The target is the retrotransposon gag domain-containing protein from Austropuccinia psidii MF-1.

Target sequence: MLMNKARSPSKYQDGDNISYSEKESLKQLPEASSWPKFSGTGEYDHLELIDYIDGLFIDIPSIPDYWITARINKALKAHASIWYTEMKEIHGRKNWPWWKSQIMQKYSNGTWIWQKAIAFENDKDSVDKDLYDWCFRQSERLAAIDPQMNIQIRKNKILTQLPGELEHAVKCRCNQN

Starting minibinder: MSWRDLPPEERLRRVRLAIELLDLLLDGSEERDERLFRFLREHGGVSPSTFRRILRRRRRRRR

Computed backbone of the complex, before any changes:
Amino acid sequence: MLMNKARSPSKYQDGDNISYSEKESLKQLPEASSWPKFSGTGEYDHLELIDYIDGLFIDIPSIPDYWITARINKALKAHASIWYTEMKEIHGRKNWPWWKSQIMQKYSNGTWIWQKAIAFENDKDSVDKDLYDWCFRQSERLAAIDPQMNIQIRKNKILTQLPGELEHAVKCRCNQN
Amino acid sequence: MSWRDLPPEERLRRVRLAIELLDLLLDGSEERDERLFRFLREHGGVSPSTFRRILRRRRRRRR
Repeated sequence: MLMNKARSPSKYQDGDNISYSEKESLKQLPEASSWPKFSGTGEYDHLELIDYIDGLFIDIPSIPDYWITARINKALKAHASIWYTEMKEIHGRKNWPWWKSQIMQKYSNGTWIWQKAIAFENDKDSVDKDLYDWCFRQSERLAAIDPQMNIQIRKNKILTQLPGELEHAVKCRCNQN
Repeated sequence: MSWRDLPPEERLRRVRLAIELLDLLLDGSEERDERLFRFLREHGGVSPSTFRRILRRRRRRRR
């Protein structure tokens, strides 16, 4: 009768029934050792990891949340790995929205912003740098420093990292026209 | 390597590409996302890892 139907495989599994679609989702999950990493020291990029994990839930919509959150520590180094372990001991199992909020709160701080500002000023363009990656890095650094910065001001600040090339480009355009 | 080791035409091309790329990167409109990704494919300079990072960032920002 109903009592026998209450026996659940949860005591022999992680407490969840895993559907066929969830098992197929686990096969799609890239190894966590390949995920973007951050240390929590220096110029780190916790936002890249957050964007990556947000993307996993979009690209694999049936994936159980805890399969991802249990693997976060493999993407963490040094201070961030220790912090994750401490938070897990204190709070137990938490979902991705909770972890995303905690990572944002802990690692989007004044020291991180200052490291982005230093990196922005020191990372002048050079012929050896990939232009697309350099422009993306510099734009992301400015977004971290001041998310409300006017778009034209951001563009101009990045272009001054090419002072000689900007001067030559303006002069060359005038001469060619 | 120094900028003076490149021909002037290549230096100018890099500045023009930077200007166009920054216009597309910094404008968050959905129409500009499509143009940005087309620009990145057509110009062929972006690494696969950088392209994926840009894609993920723009996709999530638009939500």

All structures and binding outcomes here are computed predictions, not measurements.

## Round 1

Are the binder mutations Ser2 to Lys, Leu21 to Phe and Arg57 to Ala, together, an improvement or a regression in predicted binding?

An improvement, and all three carry forward into the running best. On the binder's first helix, Phe21 puts a larger, aromatic side chain against target Tyr132 and Cys135, where leucine sat. On the third helix, Ala57 still touches target Phe136 but gives up salt bridges to Asp51 and Glu140. Loop position 2 only grazes the target either way. Fuller packing may explain the gain, but no mutation can be credited alone.

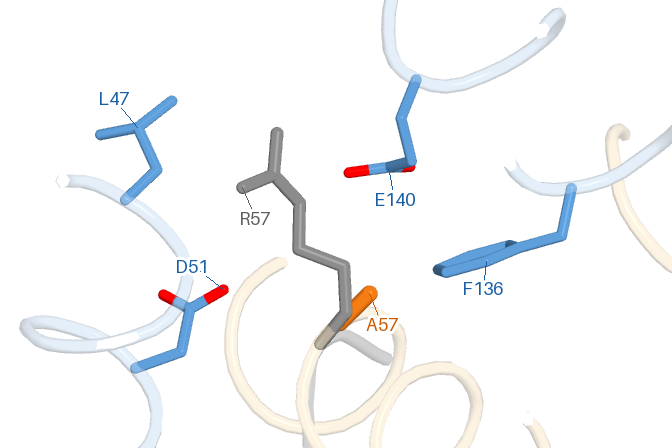
Arg57 to Ala, with the old side chain gray, the new one orange, and target Leu47, Asp51, Phe136 and Glu140 blue. Dashes in these pictures mark polar contacts in a single prediction; the text goes by what most predictions agree on, which may be fewer bonds.

## Round 2

Does Leu17 to Met improve predicted recognition of the target?

No, it is about the same, and Leu17 stays. Both hydrophobic side chains reach from the first helix to target Tyr132, apparently doing the same job.

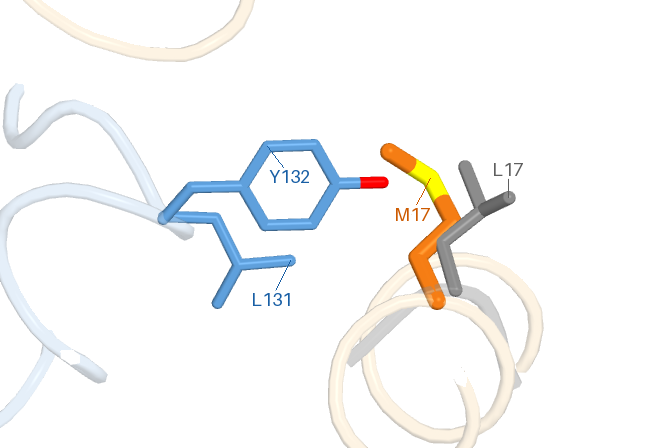
Leu17 to Met, beside target Leu131 and Tyr132.

## Round 3

Is Leu26 to Ile predicted to be beneficial, detrimental or neutral?

Neutral, so Leu26 stays. The binder shifts, but this first-helix position still meets target Ile151, Arg154 and Lys155. The two isomers probably offer similar nonpolar surface.

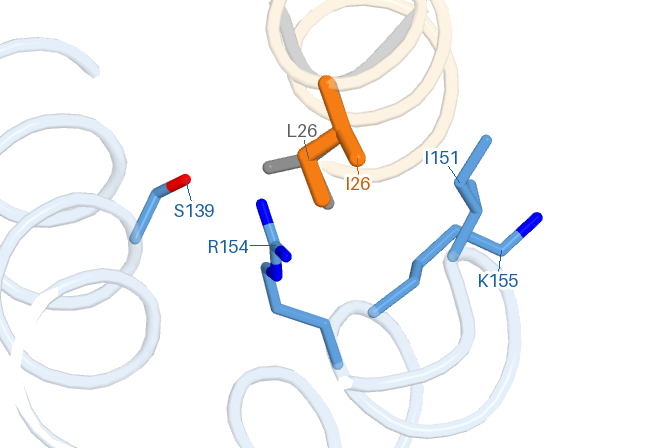
Leu26 to Ile, near target Ile151, Arg154 and Lys155.

## Round 4

Is Leu22 to Asp an improvement or a regression over the running best?

A large predicted regression, and it is discarded. Leu22, on the first helix, nestles among target Cys135, Lys155, Ile158 and Leu159. With aspartate, the binder cannot be placed reliably. Burying a charge in this mostly hydrophobic patch is probably too costly, even with a lysine nearby.

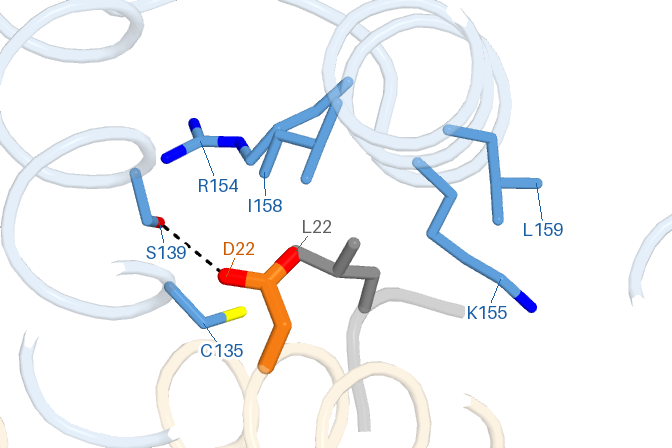
Leu22 to Asp, among target Cys135, Lys155, Ile158 and Leu159.

## Round 5

Does Ala57 to Met confer better recognition?

No, modelled recognition is essentially unaffected, and Ala57 stays. Like alanine, methionine contacts target Phe136. The binder moves, gaining some contacts and losing others, so the added bulk seems to bring no net advantage.

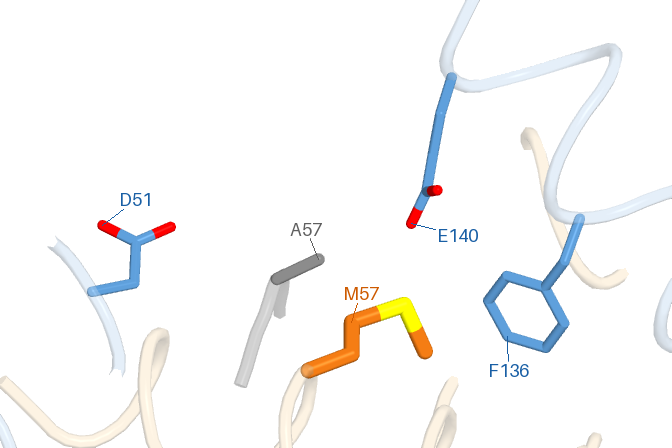
Ala57 to Met, near target Asp51, Phe136 and Glu140.

## Round 6

Which describes Leu25 to Tyr: beneficial, detrimental or neutral?

Beneficial in the prediction, and Tyr25 joins the running best. Leucine at this first-helix position lay against target Phe136. Tyrosine keeps that contact, reaches target Ser139 and hydrogen-bonds to Glu140. A ring tipped with a hydroxyl seems well suited to this border between nonpolar and charged surface.

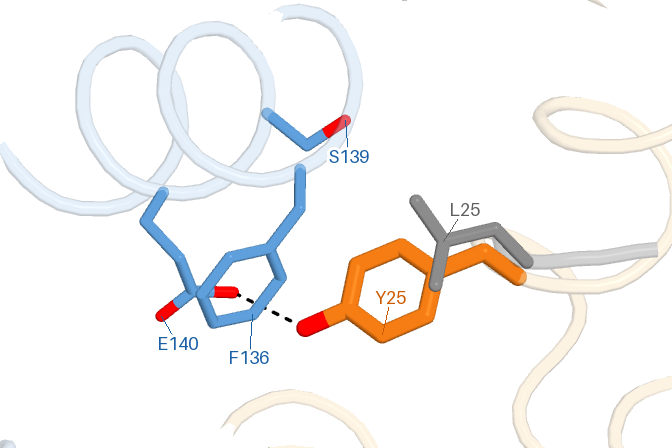
Leu25 to Tyr, beside target Phe136, Ser139 and Glu140.

## Round 7

In predicted binding, is Arg61 to Lys a gain or a loss?

Neither; it performs on par, and Arg61 stays. Both residues form a salt bridge from the third helix to target Glu140. Lysine avoids the nearby positive charge of target Arg154, while binder Asp23 loses a bridge to target Arg173. Either cation appears adequate.

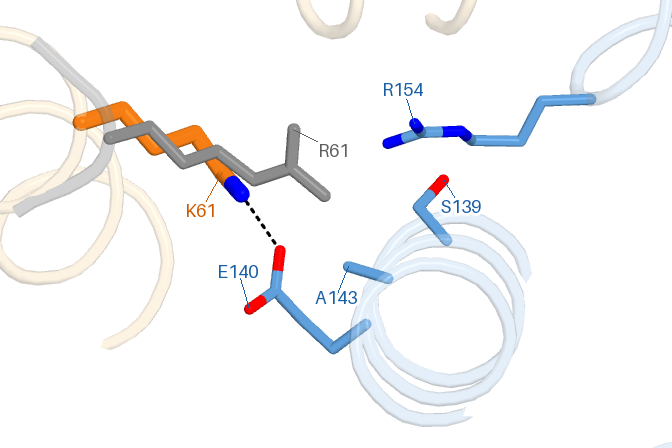
Arg61 to Lys, near target Glu140 and Arg154.

## Round 8

Does Ile54 to Val improve recognition of the target?

No, predicted recognition worsens sharply, and valine is dropped. This third-helix position still touches target Phe136, though with one carbon fewer. Elsewhere, binder Trp3 loses a backbone hydrogen bond to target Asp128, and binder Asp23 its bridge to target Arg173. Valine may fill the space too loosely, but the contacts do not fully explain so large a fall.

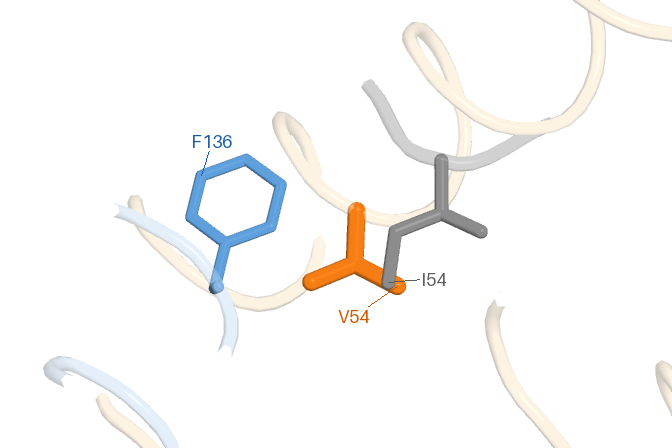
Ile54 to Val, beside target Phe136.

## Round 9

Is Ile54 to Met beneficial, detrimental or neutral for modelled binding?

Beneficial, and Met54 carries forward. Where isoleucine met target Phe136, methionine meets both Phe136 and Tyr132. Its longer, flexible chain probably helps by spanning the two rings. Binder Arg11 also gains a salt bridge to target Glu167, although binder Trp3 loses some contacts.

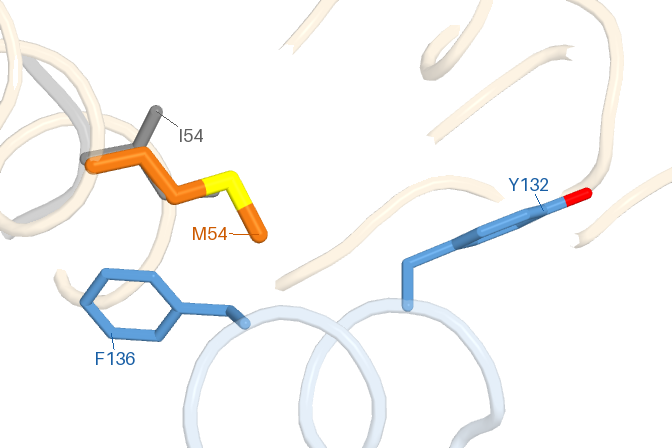
Ile54 to Met, beside target Tyr132 and Phe136.

## Round 10

Is Leu26 to Val an improvement or a regression?

A predicted regression, so Leu26 remains. Valine keeps leucine's contacts with target Ile151 and Lys155 and adds Arg154, so the contacts alone do not explain the result. Since isoleucine was tolerated, side-chain volume may matter more here than branching.

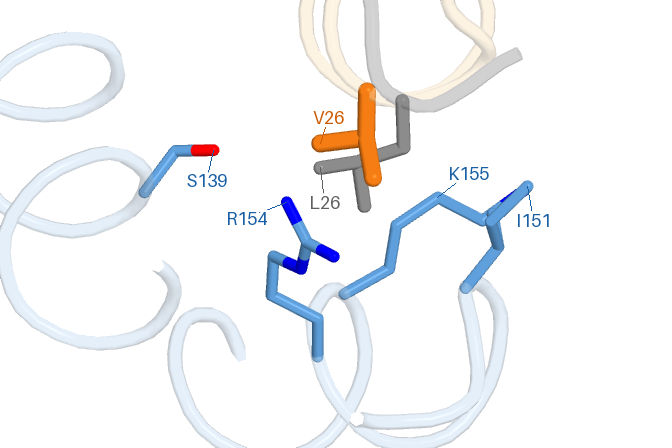
Leu26 to Val, near target Ile151, Arg154 and Lys155.

## Round 11

Does Arg56 to Asp help the binder recognize its target?

No, computed recognition is far worse, and Arg56 stays. From the third helix, arginine lies against target Asp51 and Tyr52, whereas aspartate only brushes Asp51. The likely costs are lost packing and a negative charge facing an acidic residue.

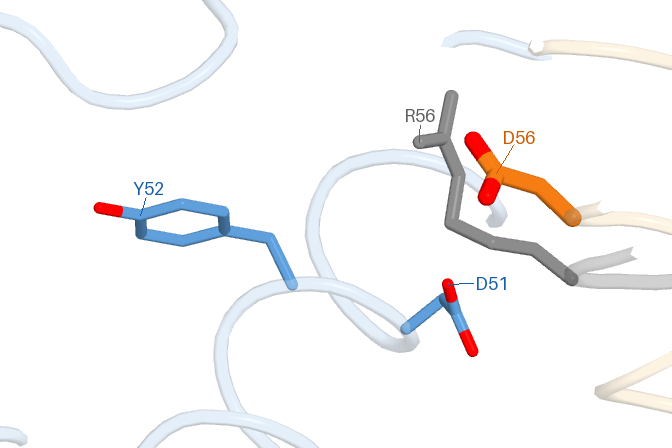
Arg56 to Asp, beside target Asp51 and Tyr52.

## Round 12

Taken together, are Trp3 to Met, Arg11 to His and Arg60 to Phe beneficial, detrimental or neutral?

Detrimental in the prediction, and none is kept. In the binder's opening loop, Met3 retains tryptophan's contacts with target Asp125, Ser126, Val127 and Pro163. On the first helix, His11 trades a salt bridge to target Glu167 for contact with Pro163. On the third, Phe60 rests against target Glu140 without arginine's bridges to Asp51 and Glu140, and binder Arg61 loses its bridge too. Lost charge pairing is a plausible cause, though the mutations cannot be separated.

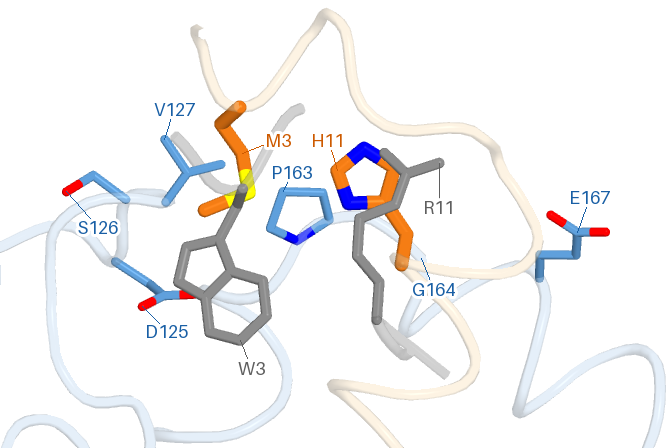
Trp3 to Met and Arg11 to His, near target Asp125, Val127, Pro163 and Glu167.

## Round 13

Is Phe21 to Ile a step forward or back from the running best?

A large step back in predicted binding, so Phe21 stays. Phenylalanine contacts target Tyr132, Cys135 and Phe136. Isoleucine keeps the first two but exchanges Phe136 for Leu131, and binder Arg11 and Val15 lose contacts. This suggests that a broad ring fits beside the target's aromatic pair better than a branched chain does.

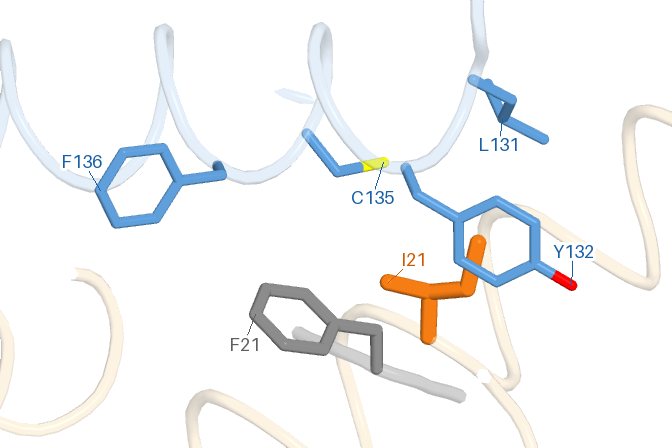
Phe21 to Ile, among target Leu131, Tyr132, Cys135 and Phe136.

## Round 14

Does Arg14 to Lys confer improved recognition?

No, predicted recognition worsens, and Arg14 stays. This first-helix arginine forms a salt bridge with target Asp125 and leans on Leu131. Lysine loses the bridge and scarcely reaches Leu131. Charge alone seems insufficient without arginine's reach and broad hydrogen-bonding tip.

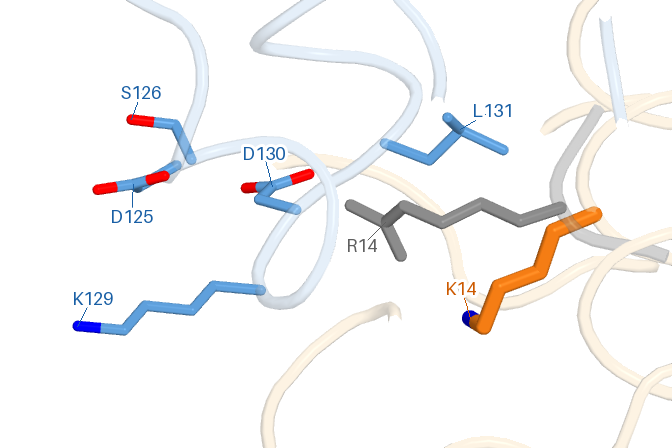
Arg14 to Lys, near target Asp125 and Leu131.

## Round 15

Is the combination of Pro8 to Asn, Ala18 to Ile and His43 to Phe beneficial, detrimental or neutral?

Neutral as modelled, leaving the running best unchanged. On the first helix, position 8 stays peripheral, while Ile18 adds target Cys135 and Leu162 to alanine's contact with Leu131. Loop position 43 switches from packing against target Tyr132 to a backbone hydrogen bond with it. Binder Trp3 gains contacts while Arg11 and Val15 lose some, so opposing effects may cancel.

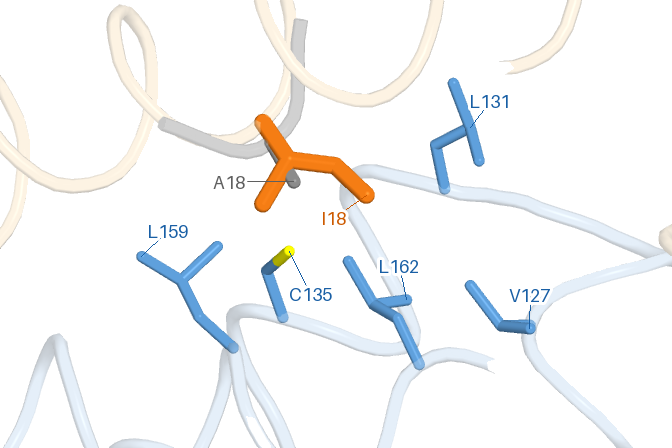
Ala18 to Ile, among target Leu131, Cys135 and Leu162.

## Round 16

Is Ala18 to Ile alone an improvement or a regression?

A predicted regression, so Ala18 stays. Isoleucine again adds target Cys135 and Leu162, but binder Arg11 loses its bridge to target Glu167, and binder Val15 parts from target Gly164 and His168. The extra bulk may prop this stretch of helix away from the target. One or both companion mutations in round 15 apparently offset the cost.

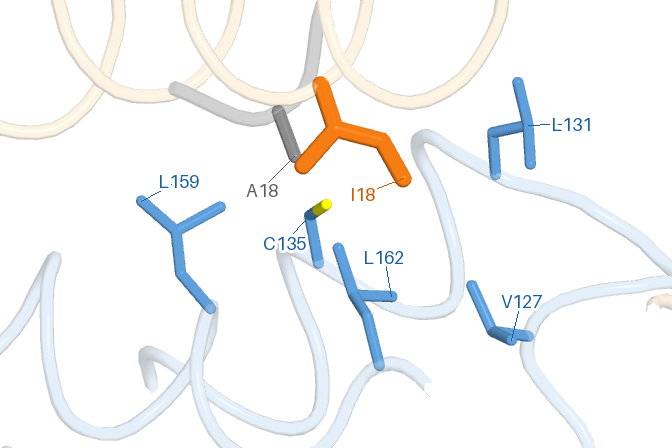
Ala18 to Ile, with target Val127, Leu131, Cys135, Leu159 and Leu162.

The best design overall carries Ser2 to Lys, Leu21 to Phe, Leu25 to Tyr, Ile54 to Met and Arg57 to Ala. It is predicted to bind far better than the starting design, with a confidently modelled interface.

Final sequence: MKWRDLPPEERLRRVRLAIEFLDLYLDGSEERDERLFRFLREHGGVSPSTFRRMLRARRRRRR

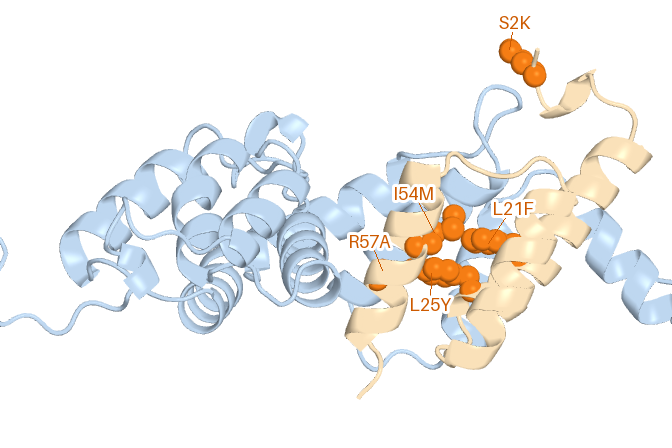
The final complex, with the target pale blue, the binder pale orange and side chains that differ from the start as orange spheres.

The predictions favor a binder that covers target Tyr132 and Phe136 with aromatic or long nonpolar side chains: Phe21, Met54 and Tyr25, whose hydroxyl also reaches target Glu140. Alongside these, they favor a hydrophobic residue at binder position 22, a leucine-sized one at 26 and a small one at 18.

Around this core, the favored design sets arginines against acidic surface: binder Arg14 at target Asp125, binder Arg56 at target Asp51 and, less certainly, binder Arg11 and Arg60 at target Glu167 and the Asp51–Glu140 pair, respectively. Binder positions 17, 57 and 61 tolerate the single mutations tried. The predictions argue against aspartate at 22 or 56, valine at 26 or 54, lysine at 14, losing the ring at 21, and enlarging position 18 on its own.